Side-chain changes in a minibinder directed at nicotinamide riboside kinase 1

The starting design was a 67-residue minibinder that laid its second and third helices against a site formed largely by loops on nicotinamide riboside kinase 1 from Endopterygota.

Target sequence: MSVKWLIIGISGATCGGKTTLANKLKELFPSSVIINQDAYFLPVDDDRHVWIPELNHINFDTLTSLDMNKMYDDIMGIIADSTCTMKSLSKPKETEDLTSIELQTRIQDLLNEKNVNILIADGFCIYYHKPIEKLCNLKYFATLNRDECYKRRTMRVYEPPDCPGYFEHCVWPEYLRQLEDVQNNVENVHYFSEFTEDPVKIVLDDLAQVLECVE

Starting binder sequence: MEPRVEISEAERRERRRQVERLLASGKFSPNQIPMLHFAYAVFSEPNVPEWAYILARQMLKRFLKRL

The predicted pose of the binder on its target:
Amino acid sequence: MSVKWLIIGISGATCGGKTTLANKLKELFPSSVIINQDAYFLPVDDDRHVWIPELNHINFDTLTSLDMNKMYDDIMGIIADSTCTMKSLSKPKETEDLTSIELQTRIQDLLNEKNVNILIADGFCIYYHKPIEKLCNLKYFATLNRDECYKRRTMRVYEPPDCPGYFEHCVWPEYLRQLEDVQNNVENVHYFSEFTEDPVKIVLDDLAQVLECVE
Amino acid sequence: MEPRVEISEAERRERRRQVERLLASGKFSPNQIPMLHFAYAVFSEPNVPEWAYILARQMLKRFLKRL
């Protein structure tokens, strides 16, 4: 019996909780695989980088900083075109009364019964790459208000470090461009904010519903 | 508070000479020339922001491997 892959996309604001969510899902389902977009940044000497003269800095916050063909090829090397086929149902089974522990158990049972593995594509701009976006069976986008995003970003160490004005002129505007693109061009995205109480539970509810529909 | 780096006169001279070698080599694309000019400017000052020093050093280390 060949393994099928269910693909979860997690994108959104820097410091918006993407990697925390991805890591928590991996803890709950240890056979899942995380492919993190950050592993695909081009080396600083790559001539594809966009230099921003006004900032004296590389723009790391757009697709020109990333080897997305390599990321896609690595995903395809794992899944080998073995994606899930879903039943066409008008109304999936509701799981709203289950606790997170009950959902985790149910999901693991479904993964085993249907021979499904989970791949998690985690990255700040993964939906800009349409072949990856189209692979995703579930899509999430972590939003964050500007002040909180700035605050959290200043608490992290980056390599290279941010130059003065980098957040205002690159990080935030590039995030807003992506958010607008996702809102206009990407279907079936579940948005999280800093006020979302339990993003993990929301994903577990969605996973259970989708896995019930896997053929 | 922006952290800063003091760069010795000896290091500044060495790095500027390295950038001059790279520019004279003719091996770099138009997209890379502004990066080389940036590195030269960093190593023309005795005191620079840490972000600028780190970026200039990283780029220069990689560019030198292409000679």
């Amino acid at each position: 019996m060949s393994v099928k892959w269910l693909i979860i996309g997690i994108s959104g604001a820097t410091c918006g909780g993407k990697t925390t969510l991805a890591n928590k899902l991996k803890e709950l389902f240890p056979s899942s695989v995380i492919i993190n977009q950050d592993a695909y940044f081009l080396p600083v000497d790559d001539d594809r980088h966009v230099w921003i003269p006004e900032l004296n800095h590389i723009n790391f916050d757009t697709l020109t900083s990333l080897d997305m063909n390599k990321m896609y090829d690595d995903i395809m090397g794992i899944i080998a075109d073995s994606t899930c086929t879903m039943k066409s149902l008008s109304k999936p089974k509701e799981t709203e009364d289950l606790t997170s522990i009950e959902l985790q158990t149910r999901i693991q049972d479904l993964l085993n019964e249907k021979n499904v593995n989970i791949l998690i594509a985690d990255g700040f701009c993964i939906y800009y790459h349409k072949p990856i976006e189209k692979l995703c069976n579930l899509k999430y986008f972590a939003t964050l208000n500007r002040d909180e995003c700035y605050k959290r970003r200043t608490m992290r160490v980056y390599e290279p470090p941010d130059c003065p004005g980098y957040f205002e002129h690159c990080v935030w505007p590039e995030y807003l461009r992506q958010l607008e693109d996702v809102q206009n061009n990407v279907e079936n995205v579940h948005y999280f904010s800093e006020f979302t109480e339990d993003p993990v539970k929301i994903v577990l509810d969605d996973l259970a519903q989708v896995l019930e529909c896997v053929e | 508070m922006e952290p800063r780096v003091e760069i010795s006169e000896a290091e500044r001279r060495e790095r500027r000479r390295q950038v001059e070698r790279l520019l004279a080599s003719g091996k770099f694309s138009p997209n890379q020339i502004p990066m080389l000019h940036f590195a030269y400017a960093v190593f023309s000052e005795p005191n620079v922001p840490e972000w600028a020093y780190i970026l200039a050093r990283q780029m220069l280390k990689r560019f030198l491997k292409r000679l």

Binder M35, F38, L55 and M59 gathered around target W51, while the binder's own W51 and I54 met a proline-rich loop spanning target E159 to P164. Binder N31, Q32, R62 and R66 made polar contacts with an acidic stretch, target D45 to D47. All structures and binding effects described here were predicted by computation, and none was measured. Each design was compared with its parent sequence, the best obtained up to that point.

1. The first design combined F38Y/F63Y. Binder F38 had rested against target W51 and N56, and F63 against target D45. Predicted binding was weaker, and both mutations were dropped. The variant could not be placed reliably on the target. An added hydroxyl may have been hard to accommodate, but at which position was unclear.

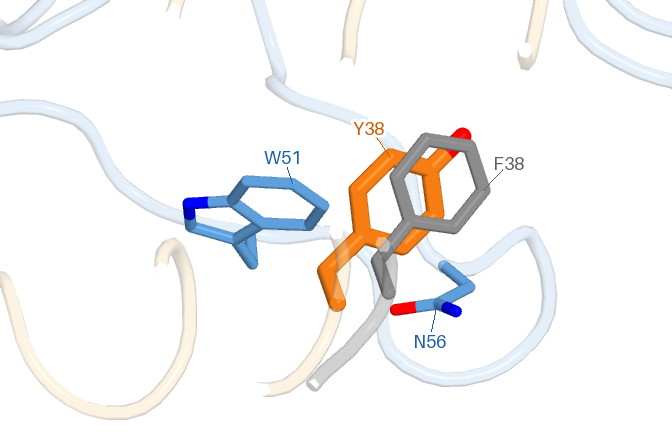
F38Y beside target W51 and N56, with the old side chain in gray, the new one in orange and target residues in blue. In every panel, a dashed line is a polar contact in that particular model; a bond that most other predictions lack is treated as absent in the text.

2. In E50Y/M59L, both on helix 3, the glutamate had lacked a stable partner on the target, whereas the methionine had touched target V44 and W51. The modelled interface improved, and this design became the parent sequence. Y50 lay against target P161, while L59 kept only the contact with V44. Aromatic rings often stack well on proline, which offered a plausible explanation, although this design alone could not separate the mutations.

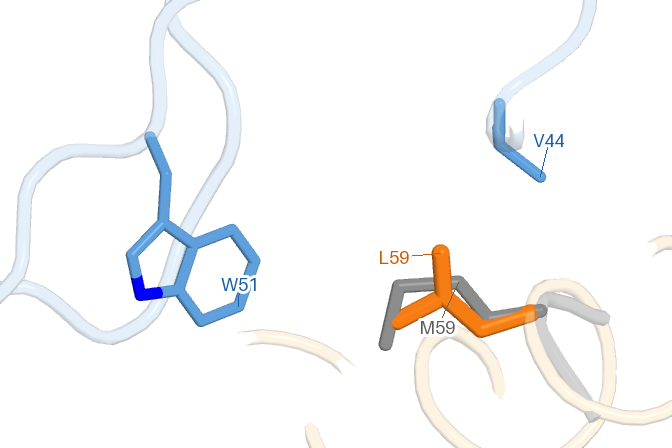
M59L with target V44 and W51.

3. Y50E restored glutamate in place of the tyrosine that had covered target P161. The predicted effect was negative, so Y50 was retained. The glutamate again found no lasting contact. Because binder L59 was unchanged, this comparison isolated the advantage of tyrosine, probably its broad face against the proline ring.

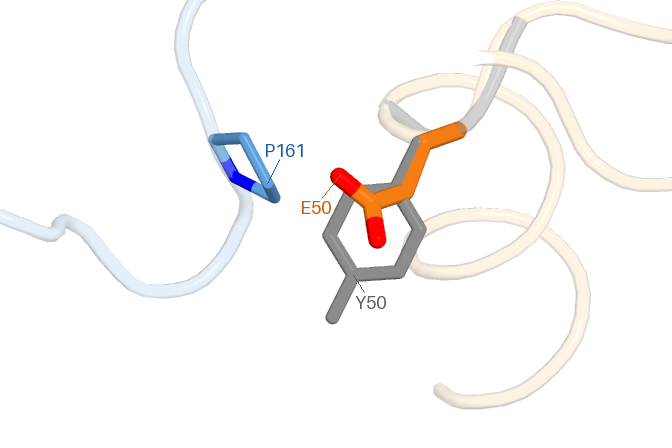
Y50E with target P161.

4. R66M replaced a binder arginine that had formed a salt bridge with target D45 and a hydrogen bond to its backbone. Predicted binding was much weaker, and the mutation was rejected. No dependable binding arrangement emerged. Methionine is long and flexible but lacks both the charge and the hydrogen-bond donors of arginine, suggesting that these mattered beside the acidic loop.

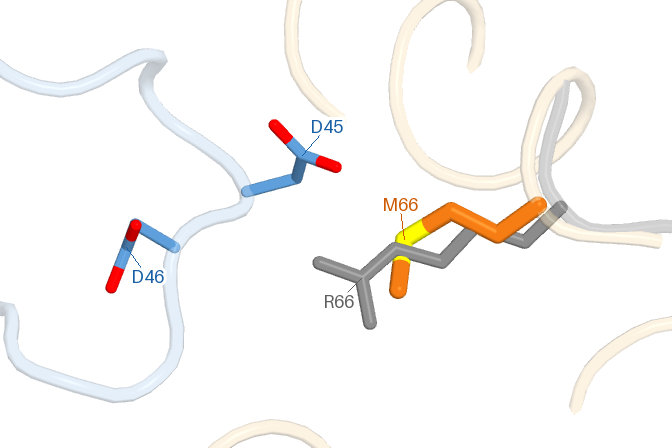
R66M, laid onto the parent's pose, with target D45 and D46.

5. Q58M exchanged a binder glutamine, previously hydrogen-bonded to target E159, for a nonpolar residue of similar length. The modelled interface improved greatly, and M58 was carried forward. The methionine nestled against target V44, E159 and P160, spanning two separate loop segments. Covering their nonpolar atoms was apparently worth more than a hydrogen bond for which water could compete.

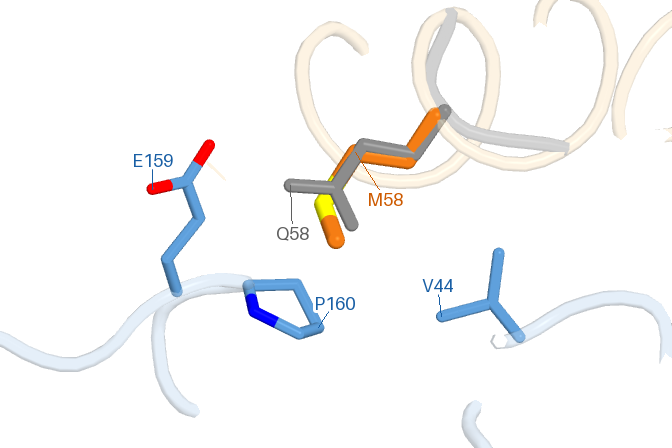
Q58M with target V44, E159 and P160.

6. S29Y/L59V altered a binder loop serine that had only grazed target D47 and a leucine that had contacted target V44. The pair was predicted to be severely damaging and was discarded. The binder's position became uncertain, leaving no contacts to explain the result. Tyrosine may have crowded the acidic loop, or the shorter valine, which also suits helices less well, may have fallen short of V44.

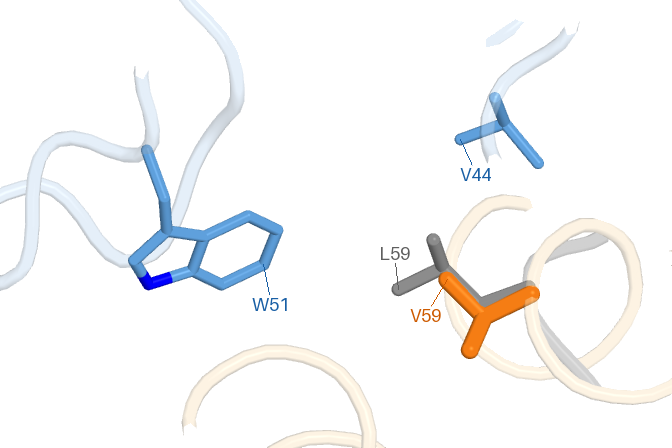
L59V with target V44 and W51.

7. M35V/F38I placed β-branched residues on helix 2, where M35 had touched target W51 and I58, and F38 had touched target W51 and N56. The modelled interface deteriorated sharply, and the parent sequence stood. The complex could not be modelled with confidence. Both replacements were hydrophobic, so reach, shape or helix preference probably mattered, although their separate effects were unknown.

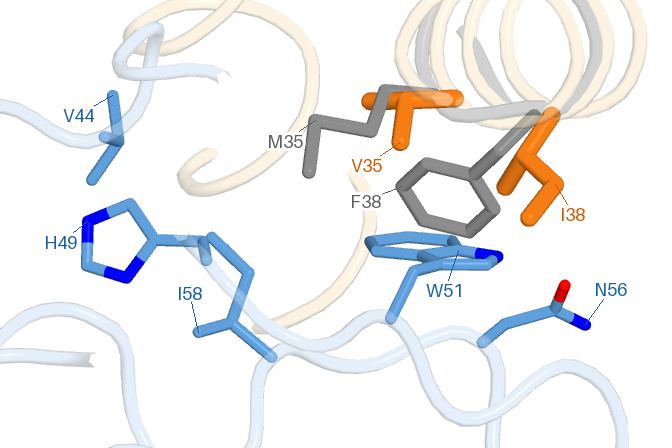
M35V/F38I, laid onto the parent's pose, with target V44, H49, W51, N56 and I58.

8. I54K introduced a positive charge where the binder's isoleucine had sat against target P160 and P161. Predicted binding was weaker, and isoleucine was kept. The lysine formed a salt bridge with target E159 and still touched P161, but no longer met P160. The new charge pair seemingly did not compensate for poorer nonpolar coverage of the prolines.

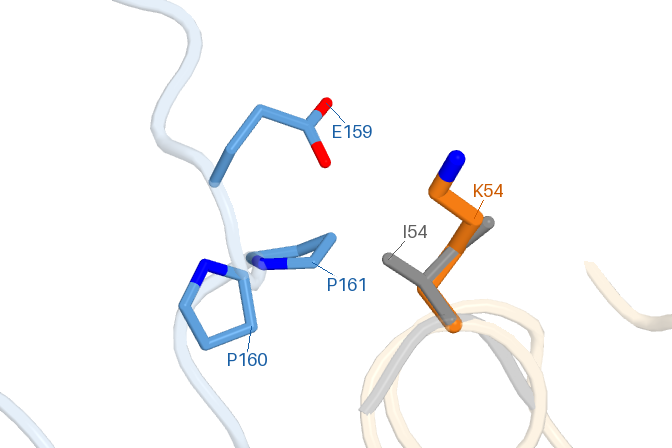
I54K with target E159, P160 and P161.

9. Y50L/W51V made two neighbouring binder aromatics aliphatic. Y50 had contacted target P161, and W51 had extended across target N56, H57, P161, C163 and P164. The predicted effect was strongly negative, and neither mutation was adopted. L50 had no steady partner, and V51 reached only target P161, D162 and C163. Elsewhere, binder M35 lost target I58, binder L55 lost target P160, and binder R66 lost its hydrogen bond to the D45 backbone. New contacts from binder E2, N31 and M35 to target P164, D47 and D45, respectively, did not compensate. Removing both rings may have changed how the helices were seated.

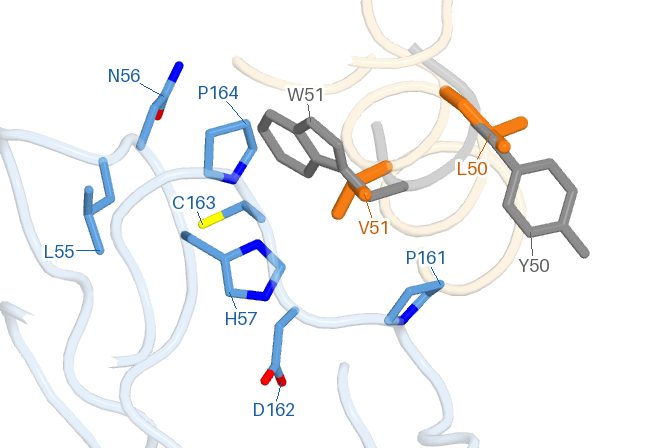
Y50L/W51V with target L55 to H57 and P161 to P164.

10. P30E/Q32H changed the beginning of helix 2. P30 had made no consistent target contact, while Q32 had hydrogen-bonded to the backbone of target D45. Predicted binding was stronger, and both mutations entered the parent sequence. H32 preserved the backbone bond and added a hydrogen bond to target D47, whereas E30 gained no stable contact. The additional bond was a plausible cause, but an indirect effect of E30 on the helix could not be excluded.

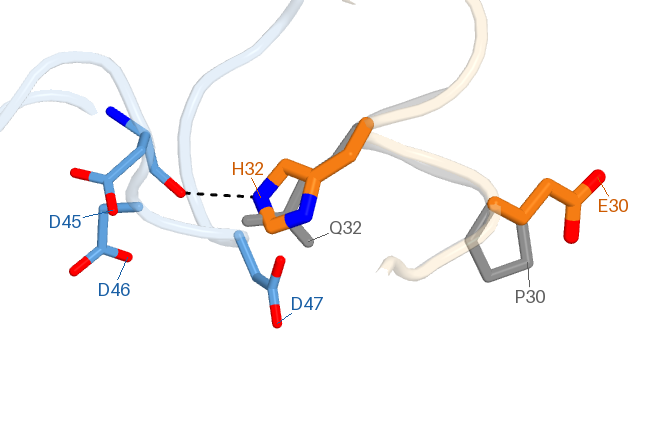
P30E/Q32H with target D45, D46 and D47.

11. S29T/W51S replaced binder S29, by then hydrogen-bonded to target D47, and the binder tryptophan lying between target N56 and H57 and the proline-rich loop. The modelled interface deteriorated markedly, and the design was set aside. T29 only brushed D47, binder H32 lost its hydrogen bond to that residue, and S51 retained just target P161 and C163. Although some contacts appeared elsewhere, either the disturbed polar network or the missing ring could have explained the loss.

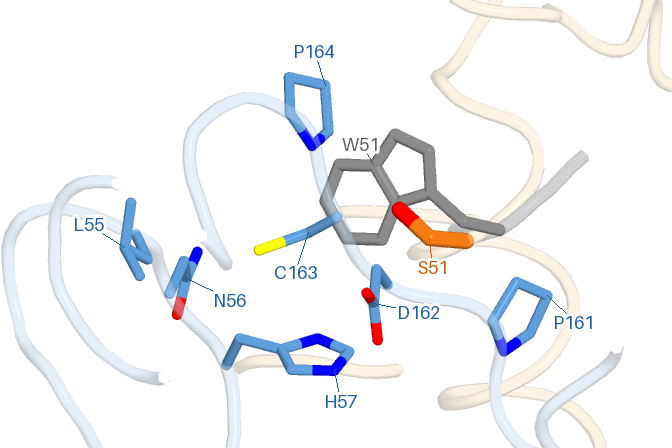
W51S, from the double mutant, with target L55 to H57 and P161 to P164.

12. W51S was then made alone, replacing the binder tryptophan that had touched target N56, H57, P161, C163 and P164. It was predicted to be highly damaging, and tryptophan stayed. Serine again reached only P161 and C163. Binder H32 touched target D47 but lost its hydrogen bond even with S29 intact, while binder E2 and N31 gained contacts with target P164 and D47, respectively. This mutation was thus sufficient for a large loss, probably because the indole bridged two target loops and helped position the rest of the interface.

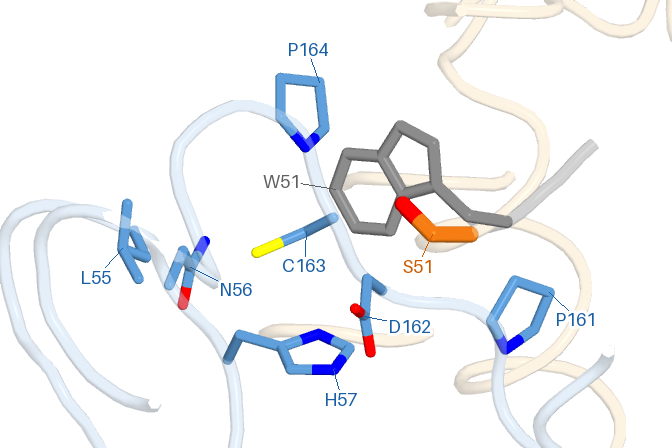
W51S alone, with target L55 to H57 and P161 to P164.

13. R62L substituted leucine for a binder arginine that had run along target P43, V44 and D45 and formed a salt bridge with the last. Predicted binding became far weaker, so R62 was preserved. The variant had no well-defined placement. Arginine probably served twice here, packing with its long stem and pairing with the aspartate at its tip, which a shorter, neutral residue could not do.

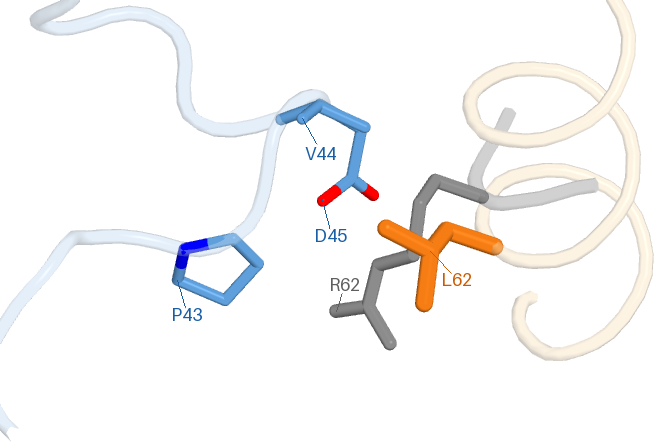
R62L with target P43, V44 and D45.

14. F38Q/Y50I changed an aromatic residue on each contacting helix. F38 had met target W51 and N56, and Y50 had met target P161. A large negative effect was predicted, leaving the parent sequence unchanged. Q38 touched the same residues as phenylalanine, while I50 had no persistent contact. Losing P161 was consistent with design 3, but the polar glutamine may also have been a poorer partner for the target tryptophan.

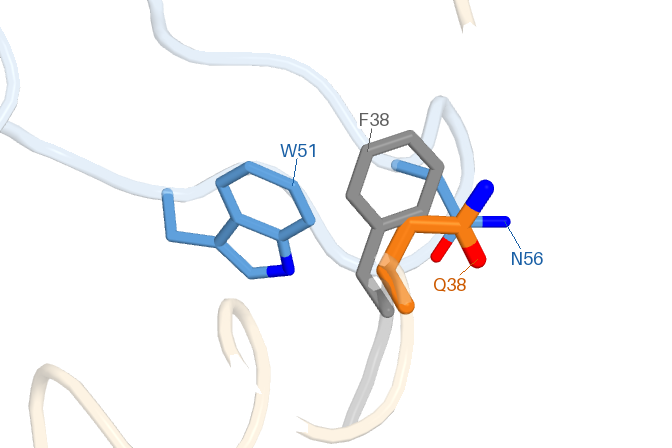
F38Q with target W51 and N56.

15. R66L put leucine in place of the binder arginine that had engaged both the carboxylate and the backbone of target D45. The mutation was predicted to be very damaging and was not kept. As with methionine in design 4, no reliable complex was obtained. The similar behaviour of two differently shaped nonpolar residues pointed to the lost charge and hydrogen bonding.

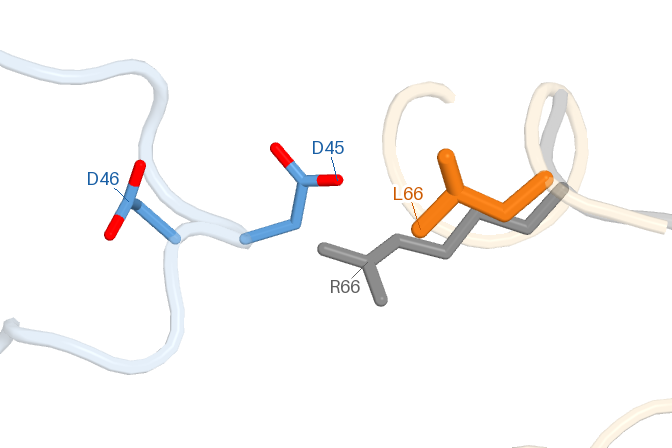
R66L, laid onto the parent's pose, with target D45 and D46.

The best sequence overall was design 10, which carried P30E/Q32H/E50Y/Q58M/M59L. Its interface was modelled with confidence, and its predicted binding was far stronger than that of the starting design.

Final binder sequence: MEPRVEISEAERRERRRQVERLLASGKFSENHIPMLHFAYAVFSEPNVPYWAYILARMLLKRFLKRL

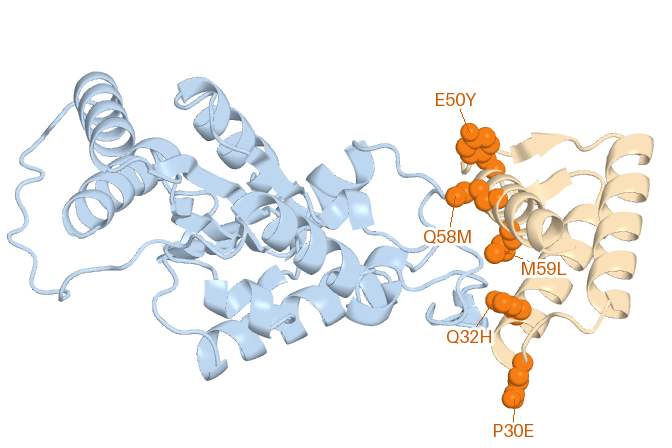
The final complex, with the target in pale blue, the binder in pale orange and side chains that differ from the start as orange spheres.

Along the target's proline-rich loop, the predictions favored aromatic and nonpolar binder residues: tyrosine at 50 against P161, tryptophan at 51 reaching across to N56 and H57, isoleucine at 54 over P160 and P161, and methionine at 58 linking that loop to V44. At the acidic loop they favored arginines at binder positions 62 and 66 for target D45. Hydrogen bonds from binder S29 and H32 to target D47, binder M35 and F38 around target W51, and binder L59 against target V44 completed the preferred surface, although these positions were only changed in pairs. The predictions argued against shrinking the binder's aromatic residues, making either arginine nonpolar, or trading nonpolar packing at positions 54 and 58 for a polar bond to target E159.